The target is small nuclear ribonucleoprotein polypeptide A': MVKLSAELIEQAAQYTNPVRDRELDLRGYKIPVLENLGATLDQFDTIDFSDNEIRKLDGFPLLKRLKTVLMNNNRIWERLGESLHTDRFNSKILI

The starting antibody Fv, with heavy (HC) and light (LC) chains each numbered sequentially, is: VH: EVQLVESGGGLVQPKGSLKLSCAASGFTFSDFTMNWVRQAPGKGLEWVARIRTKWFNYATYYADSVKDRFTISRDDSQSMLYLQMNNLKTEDTAMYYCVRNGRIGPRVSDPDNHWYWGQGTLVTVSA VL: DIQMTQSTSSLSASLGDRVTISCRASQDINLFLNWYQQKPDGTVKVLIYYSDKLQSGVPSRFSGSGSGTDYSLTISNLEQEDIATYFCQQLYSSSRTFGGGTKLEIK

Folding the sequences together gives this model.
Amino acid sequence: MVKLSAELIEQAAQYTNPVRDRELDLRGYKIPVLENLGATLDQFDTIDFSDNEIRKLDGFPLLKRLKTVLMNNNRIWERLGESLHTDRFNSKILI
Amino acid sequence: EVQLVESGGGLVQPKGSLKLSCAASGFTFSDFTMNWVRQAPGKGLEWVARIRTKWFNYATYYADSVKDRFTISRDDSQSMLYLQMNNLKTEDTAMYYCVRNGRIGPRVSDPDNHWYWGQGTLVTVSA
Amino acid sequence: DIQMTQSTSSLSASLGDRVTISCRASQDINLFLNWYQQKPDGTVKVLIYYSDKLQSGVPSRFSGSGSGTDYSLTISNLEQEDIATYFCQQLYSSSRTFGGGTKLEIK
Repeated sequence: MVKLSAELIEQAAQYTNPVRDRELDLRGYKIPVLENLGATLDQFDTIDFSDNEIRKLDGFPLLKRLKTVLMNNNRIWERLGESLHTDRFNSKILI
Repeated sequence: EVQLVESGGGLVQPKGSLKLSCAASGFTFSDFTMNWVRQAPGKGLEWVARIRTKWFNYATYYADSVKDRFTISRDDSQSMLYLQMNNLKTEDTAMYYCVRNGRIGPRVSDPDNHWYWGQGTLVTVSA
Repeated sequence: DIQMTQSTSSLSASLGDRVTISCRASQDINLFLNWYQQKPDGTVKVLIYYSDKLQSGVPSRFSGSGSGTDYSLTISNLEQEDIATYFCQQLYSSSRTFGGGTKLEIK
């Protein structure tokens, strides 16, 4: 299990993806909890959290630039019956 | 081969200024957080400053002992790291090292996950 | 700032010994810790990153362990070339503080 620390966010891979969006690659770290996302400095259009162990879609600060969050192969259970606060970001969540 | 070569050290009087350079080669410089670390004679290692990549707007961080006197900067097109040192004090006398952060991640392998240090450049501040 | 404490500043051991060097953080640093070897000539080599990952080219007699606030570097089968000062560094917070160092001498 790896904590989603500010250092991890700083050192993870960053690049321009095929559609010219700024992307932060946080795939496959075994992250259990979304936290510390202010450390992205709102610089990314896409964050890929695929292949982690995330259970809840919360912990997002206000991230105005963020358009897409990839969440494939996680452990999301809380989406049913919980509010997703879309006013924190204008993003698609792809599971 | 990853290489980091520091330069620009020398003898300077108190309240003077000096600019250090670090020439990087053997890796994609723009993808890595870079640091300055120093060691005063007979003392331990002290982290001085770091600068993040363009993906984080080149955000900078400083040790309290140098804040407002030192400025870290980078030129990604020339693969150069800099340290502008102003209002120098005798306690700034040290060997200054250029240090590349390792990356972290399940798809990160040698050499991108490794940390590299230069050989250092000596700064002497004496009255 | 997170303070890093290496309680032993100097350590003597014999060739072939197993030596453990300790490093304590003032708060949980979540495995974000490196170990460095500084030879007497001043050159610095990275031994261990992320608490227990061995940098390529470092002998396997070096190992790292720990979690939370308490971390250790272990050198098994001590060799003459291991005469050096060993530093830990936390990488968890925005400042990247070092421990005070542990000087290793061989009897």

All structures and binding outcomes here are computed, not measured.

Problem. HC N57 in CDR-H2 grazes target Q43. How does HC N57L affect recognition of the target?

Solution. Predicted recognition suffers badly, so the starting design remains the parent, the best so far. No reliable pose emerges to show why leucine fares poorly.

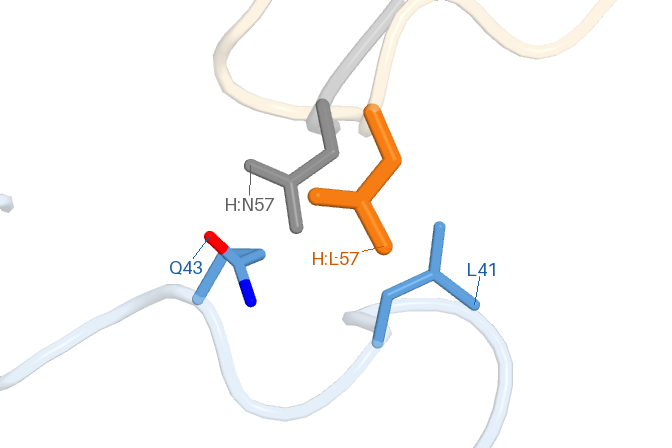
HC N57L near target L41 and Q43, with the old side chain gray, the new one orange and target residues blue. Only one of the repeated predictions is pictured each time, with dashes for its possible hydrogen bonds; the text counts only contacts that most of the models share.

Problem. HC I104 in CDR-H3 rests against target Q11, and its backbone hydrogen-bonds to target Y29. Does HC I104L send binding up, down or flat?

Solution. Down, by prediction, and the parent stays. The pose is uncertain, though moving the side chain's branch point may disturb the loop's fit.

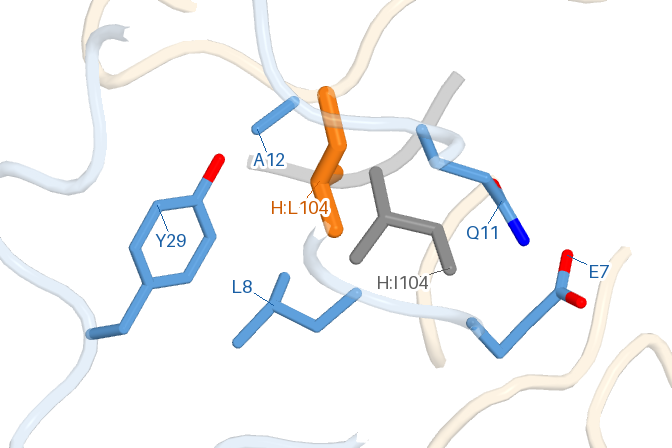
HC I104L with target E7, L8, Q11, A12 and Y29.

Problem. HC N57K puts a positive charge where asparagine skims target Q43. Would it mature affinity?

Solution. No, predicted affinity erodes sharply, and the swap is dropped. As with leucine, there is no dependable pose to explain the loss.

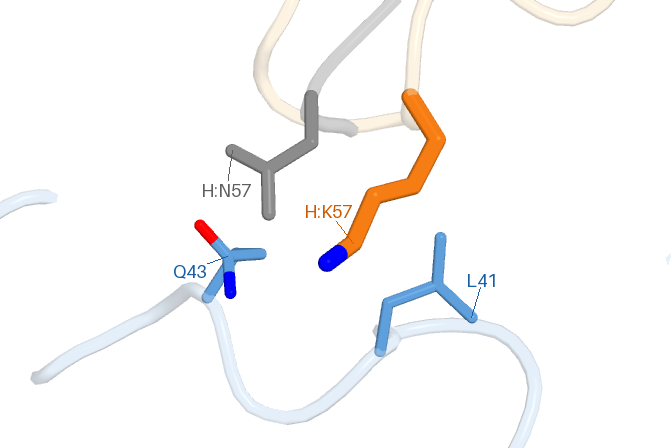
HC N57K beside target L41 and Q43.

Problem. HC P106 in CDR-H3 lies against target loop residues G28 and Y29. What does HC P106L do to recognition?

Solution. Modelled recognition suffers, so proline stays. The variant cannot be placed confidently, but proline's rigid ring may help shape CDR-H3 to the target loop.

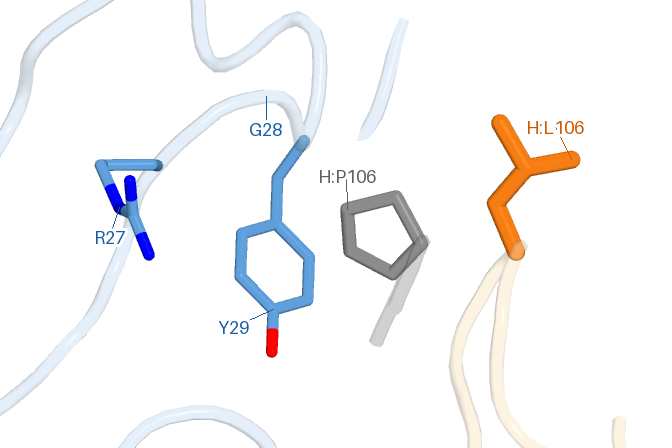
HC P106L, laid onto the parent's pose, with target R27, G28 and Y29.

Problem. LC L91 in CDR-L3 just reaches target E7. Up, down or flat for LC L91M?

Solution. Computed binding is flat, and the parent stands. The LC M91 backbone hydrogen-bonds to target Q11, while HC T53 loses its bond to target Q14, perhaps an even trade.

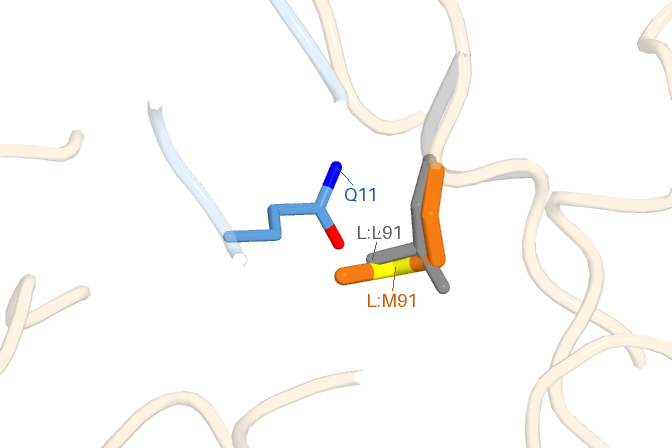
LC L91M near target Q11, with the parent laid onto the new pose.

Problem. HC F56 in CDR-H2 nestles among target I9, E10, Q14 and F44. HC P106 meets target G28 and Y29, and LC F32 in CDR-L1 covers target E7 and L8. Is HC F56Y + HC P106R + LC F32L affinity-maturing?

Solution. No, predicted affinity falls steeply, and the variant is discarded. It has no trustworthy pose, and with three packing residues altered together, none can be singled out.

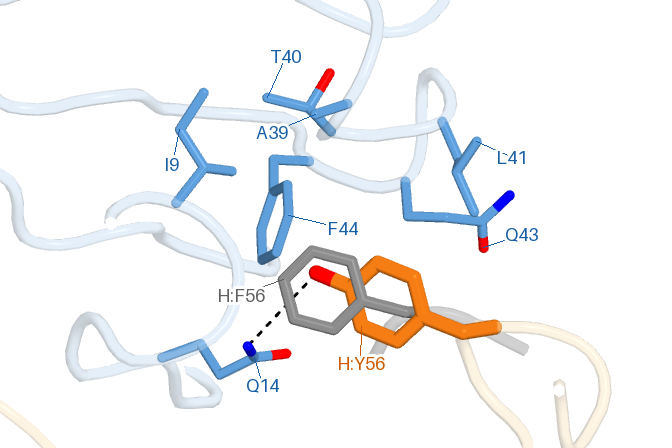
HC F56Y amid target I9, Q14, L41 and F44.

Problem. HC R50 in CDR-H2 forms a salt bridge with target E10, HC N57 brushes target Q43, and HC R103 in CDR-H3 grazes target Q11. How does recognition respond to HC R50H + HC N57R + HC R103H?

Solution. Predicted recognition improves greatly, making this the parent. HC H50 holds no steady contact, HC R57 lies against target L41, and HC H103 against target A12 and A13. HC R107 shifts its salt bridge from target D25 to D51. The added nonpolar packing may outweigh the lost bridge to target E10, but no single swap can take the credit.

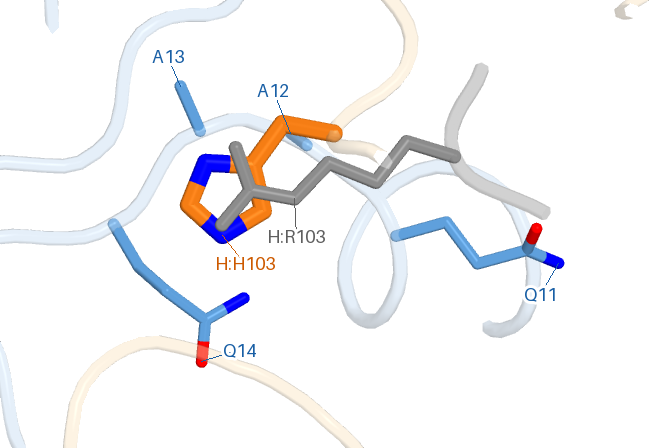
HC R103H with target Q11, A12, A13 and Q14.

Problem. HC W55 in CDR-H2 leans on target Q14, R22 and F44. Is binding up, down or flat with HC W55Q?

Solution. Flat in the model, so tryptophan stays. Glutamine hydrogen-bonds to target R22 and meets target Q43 and F44. HC D31 gains a salt bridge to target R22, while HC F56 leaves target Q14. Polar contacts seem to compensate for the missing ring.

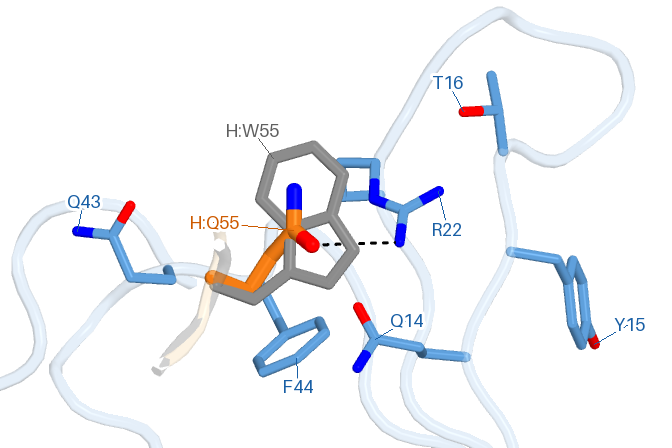
HC W55Q near target Q14, R22, Q43 and F44.

Problem. HC R52 in CDR-H2 presses against target E10 and forms a salt bridge with it. Would HC R52Y mature affinity?

Solution. No, expected affinity stays flat, and arginine is kept. Tyrosine lies against target E10 and Q11, and LC R96 gains a hydrogen bond to the latter. Other contacts form with target R22 and Y29, while some packing on target A12 and Q14 disappears. The gains plausibly balance the losses.

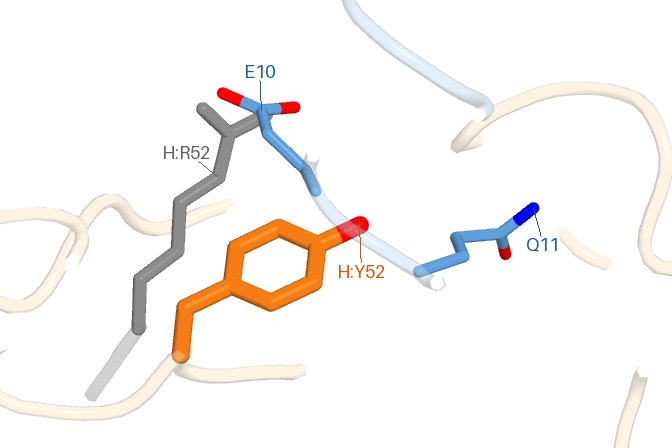
HC R52Y against target E10 and Q11.

Problem. LC N30 in CDR-L1 has no lasting contact with the target. What is the effect of LC N30E on recognition?

Solution. Computed recognition improves, and this becomes the parent. Glutamate hydrogen-bonds to the backbone of target K3, possibly anchoring the interface's edge. Elsewhere, HC D31 forms a salt bridge with target R22 and HC Y61 hydrogen-bonds to target E10, though HC W55 and HC H103 lose some packing. The benefit may thus be partly indirect.

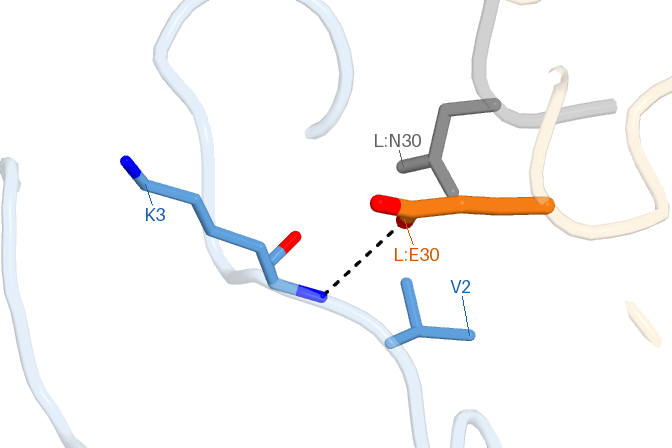
LC N30E beside target V2 and K3.

Problem. LC S94 in CDR-L3 lightly touches target E7. Up, down or flat for LC S94A?

Solution. Predicted binding is flat, leaving the parent unchanged. Alanine keeps the same faint contact, suggesting that the hydroxyl adds little.

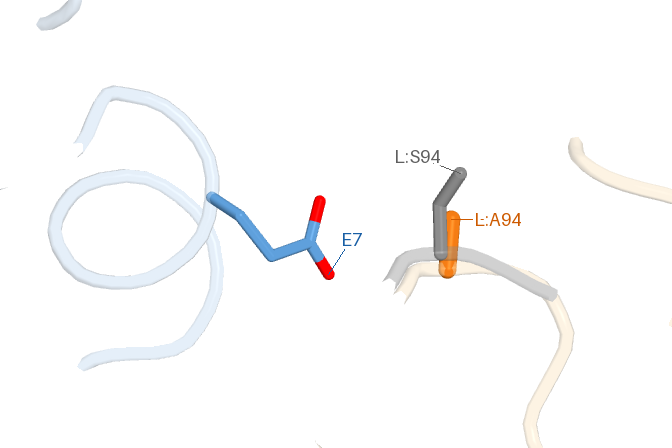
LC S94A near target E7.

Problem. LC Y50 in CDR-L2 skims target V2 and Y29. Does LC Y50G count as affinity-maturing?

Solution. Yes, modelled affinity matures, and the swap is carried forward. Glycine makes no stable contact, but the HC I104 backbone regains its hydrogen bond to target Y29. Contacts lapse between HC Y61 and target E10, HC R107 and target D25, and LC F32 and target Y29. Removing the bulky ring may let target Y29 settle against CDR-H3.

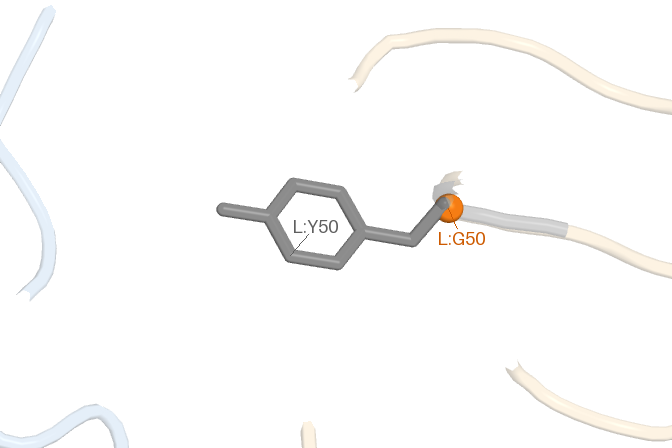
LC Y50G, with the parent laid onto the new pose and no target residue close enough to draw.

Problem. LC S93 in CDR-L3 makes glancing contact with target E7. How does LC S93V change recognition?

Solution. Predicted recognition looks essentially the same, and serine stays. Valine also only brushes target E7, so it probably finds little surface to bury.

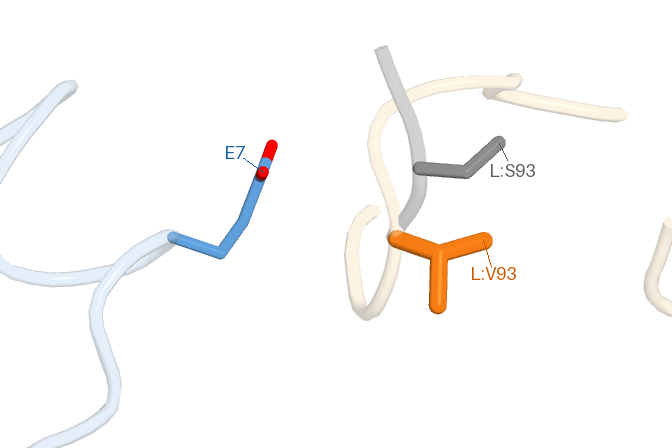
LC S93V beside target E7.

Problem. LC Y92 in CDR-L3 also grazes target E7. Does LC Y92F leave binding up, down or flat?

Solution. Flat, as computed, and the swap is not kept. Phenylalanine retains the marginal contact, so the hydroxyl appears dispensable.

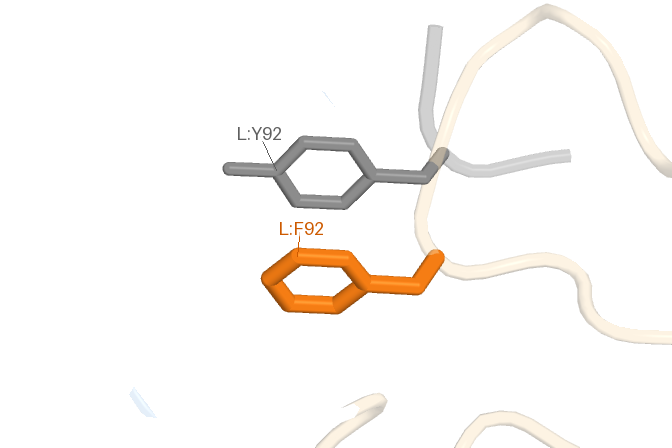
LC Y92F, with no target residue near enough to show.

Problem. HC T53 in CDR-H2 packs against and hydrogen-bonds to target Q14, HC H103 lies along target A12, A13 and Q14, and LC E30 now just reaches target K3. Would HC T53S + HC H103R + LC E30S mature affinity?

Solution. No, predicted affinity erodes severely, and the parent holds. HC S53 scarcely meets target Q14, HC R103 keeps target A13 and Q14 but not A12, and LC S30 has no steady partner. HC D31 also loses packing on target Y15, and HC W55 on target Q43 and F44. This broad loosening may explain the fall, but cannot be pinned on one swap.

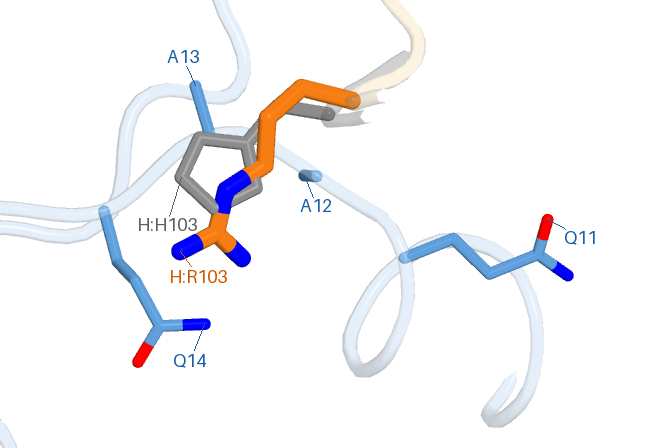
HC H103R with target Q11, A12, A13 and Q14.

Problem. LC Y92H puts a smaller, more polar ring where tyrosine brushes target E7. What happens to recognition?

Solution. Modelled recognition is about the same, so tyrosine remains. Histidine touches target E7 just as lightly, suggesting that the type of ring matters little here.

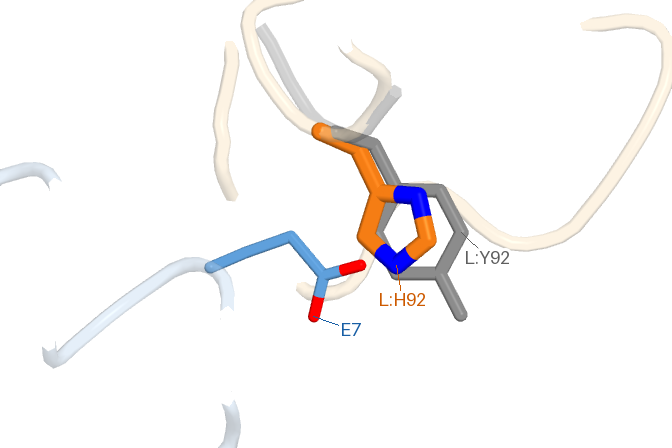
LC Y92H near target E7.

Problem. HC F56 still sits among target I9, E10, Q14 and F44. Up, down or flat for HC F56W?

Solution. Far down, by prediction, and phenylalanine stays. Tryptophan keeps those partners and adds target T40 and L41, so the contacts alone do not explain the drop. The larger ring may strain the fit.

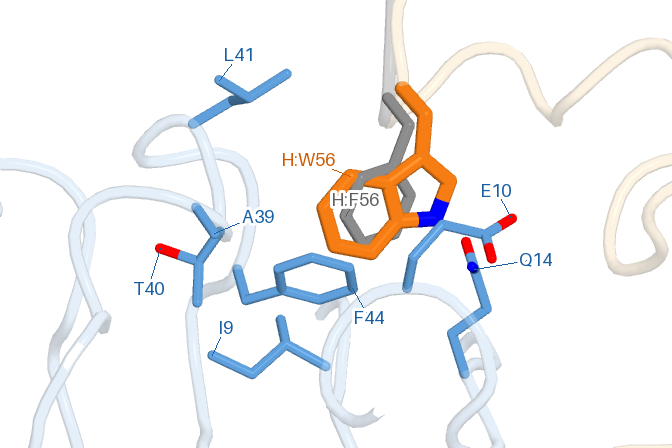
HC F56W among target I9, E10, Q14, T40, L41 and F44.

Problem. HC I104 now rests on target L8 and Q11, with hydrogen bonds from its backbone to target Y29 and the backbone of target Q11. Is HC I104P affinity-maturing?

Solution. No, computed affinity stays flat, and isoleucine is retained. Proline keeps the packing on target Q11 and the bond to target Y29 but loses the rest. New packing by HC R107 on target G28 and HC V108 on target K30 may compensate.

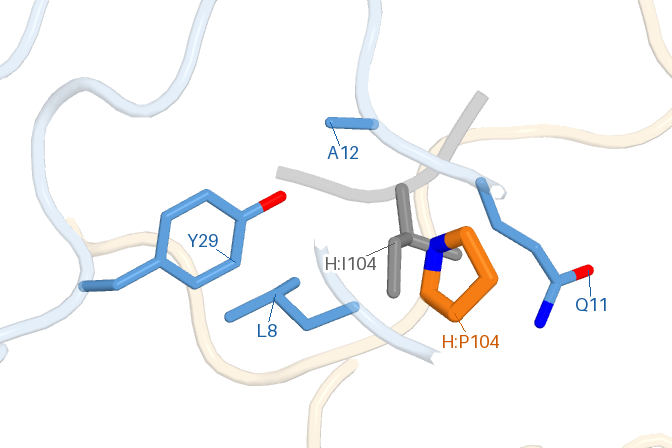
HC I104P with target L8, Q11, A12 and Y29.

The best design, predicted to bind far better than the start, carries HC R50H + HC N57R + HC R103H + LC N30E + LC Y50G: VH: EVQLVESGGGLVQPKGSLKLSCAASGFTFSDFTMNWVRQAPGKGLEWVAHIRTKWFRYATYYADSVKDRFTISRDDSQSMLYLQMNNLKTEDTAMYYCVRNGHIGPRVSDPDNHWYWGQGTLVTVSA VL: DIQMTQSTSSLSASLGDRVTISCRASQDIELFLNWYQQKPDGTVKVLIYGSDKLQSGVPSRFSGSGSGTDYSLTISNLEQEDIATYFCQQLYSSSRTFGGGTKLEIK

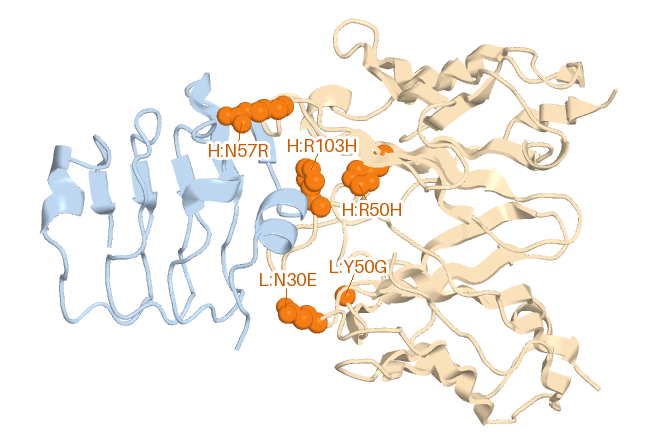
The final complex, target pale blue and binder pale orange, with side chains that differ from the start as orange spheres.

The predictions favor a binder that surrounds the target helix from E7 to Q11. Positive HC R52 and LC R96 and polar HC T33 meet target E10, while aromatic HC F56 and LC F32 cover target I9 and L8. HC T53 hydrogen-bonds to target Q14, and acidic HC D31 pairs with target R22. In CDR-H3, isoleucine or proline at HC 104 and proline at HC 106 hold the loop against target Q11, G28 and Y29, and HC R107 pairs with target D51.

They also favor HC H50, R57 and H103 as a set, glutamate at LC 30 and glycine at LC 50. Glutamine at HC 55, tyrosine at HC 52 and the swaps tried at LC 91 to 94 make little predicted difference. The models argue against leucine or lysine as lone swaps at HC 57, leucine at HC 104 or 106, and tryptophan at HC 56, where touching more of the target comes with much weaker predicted binding.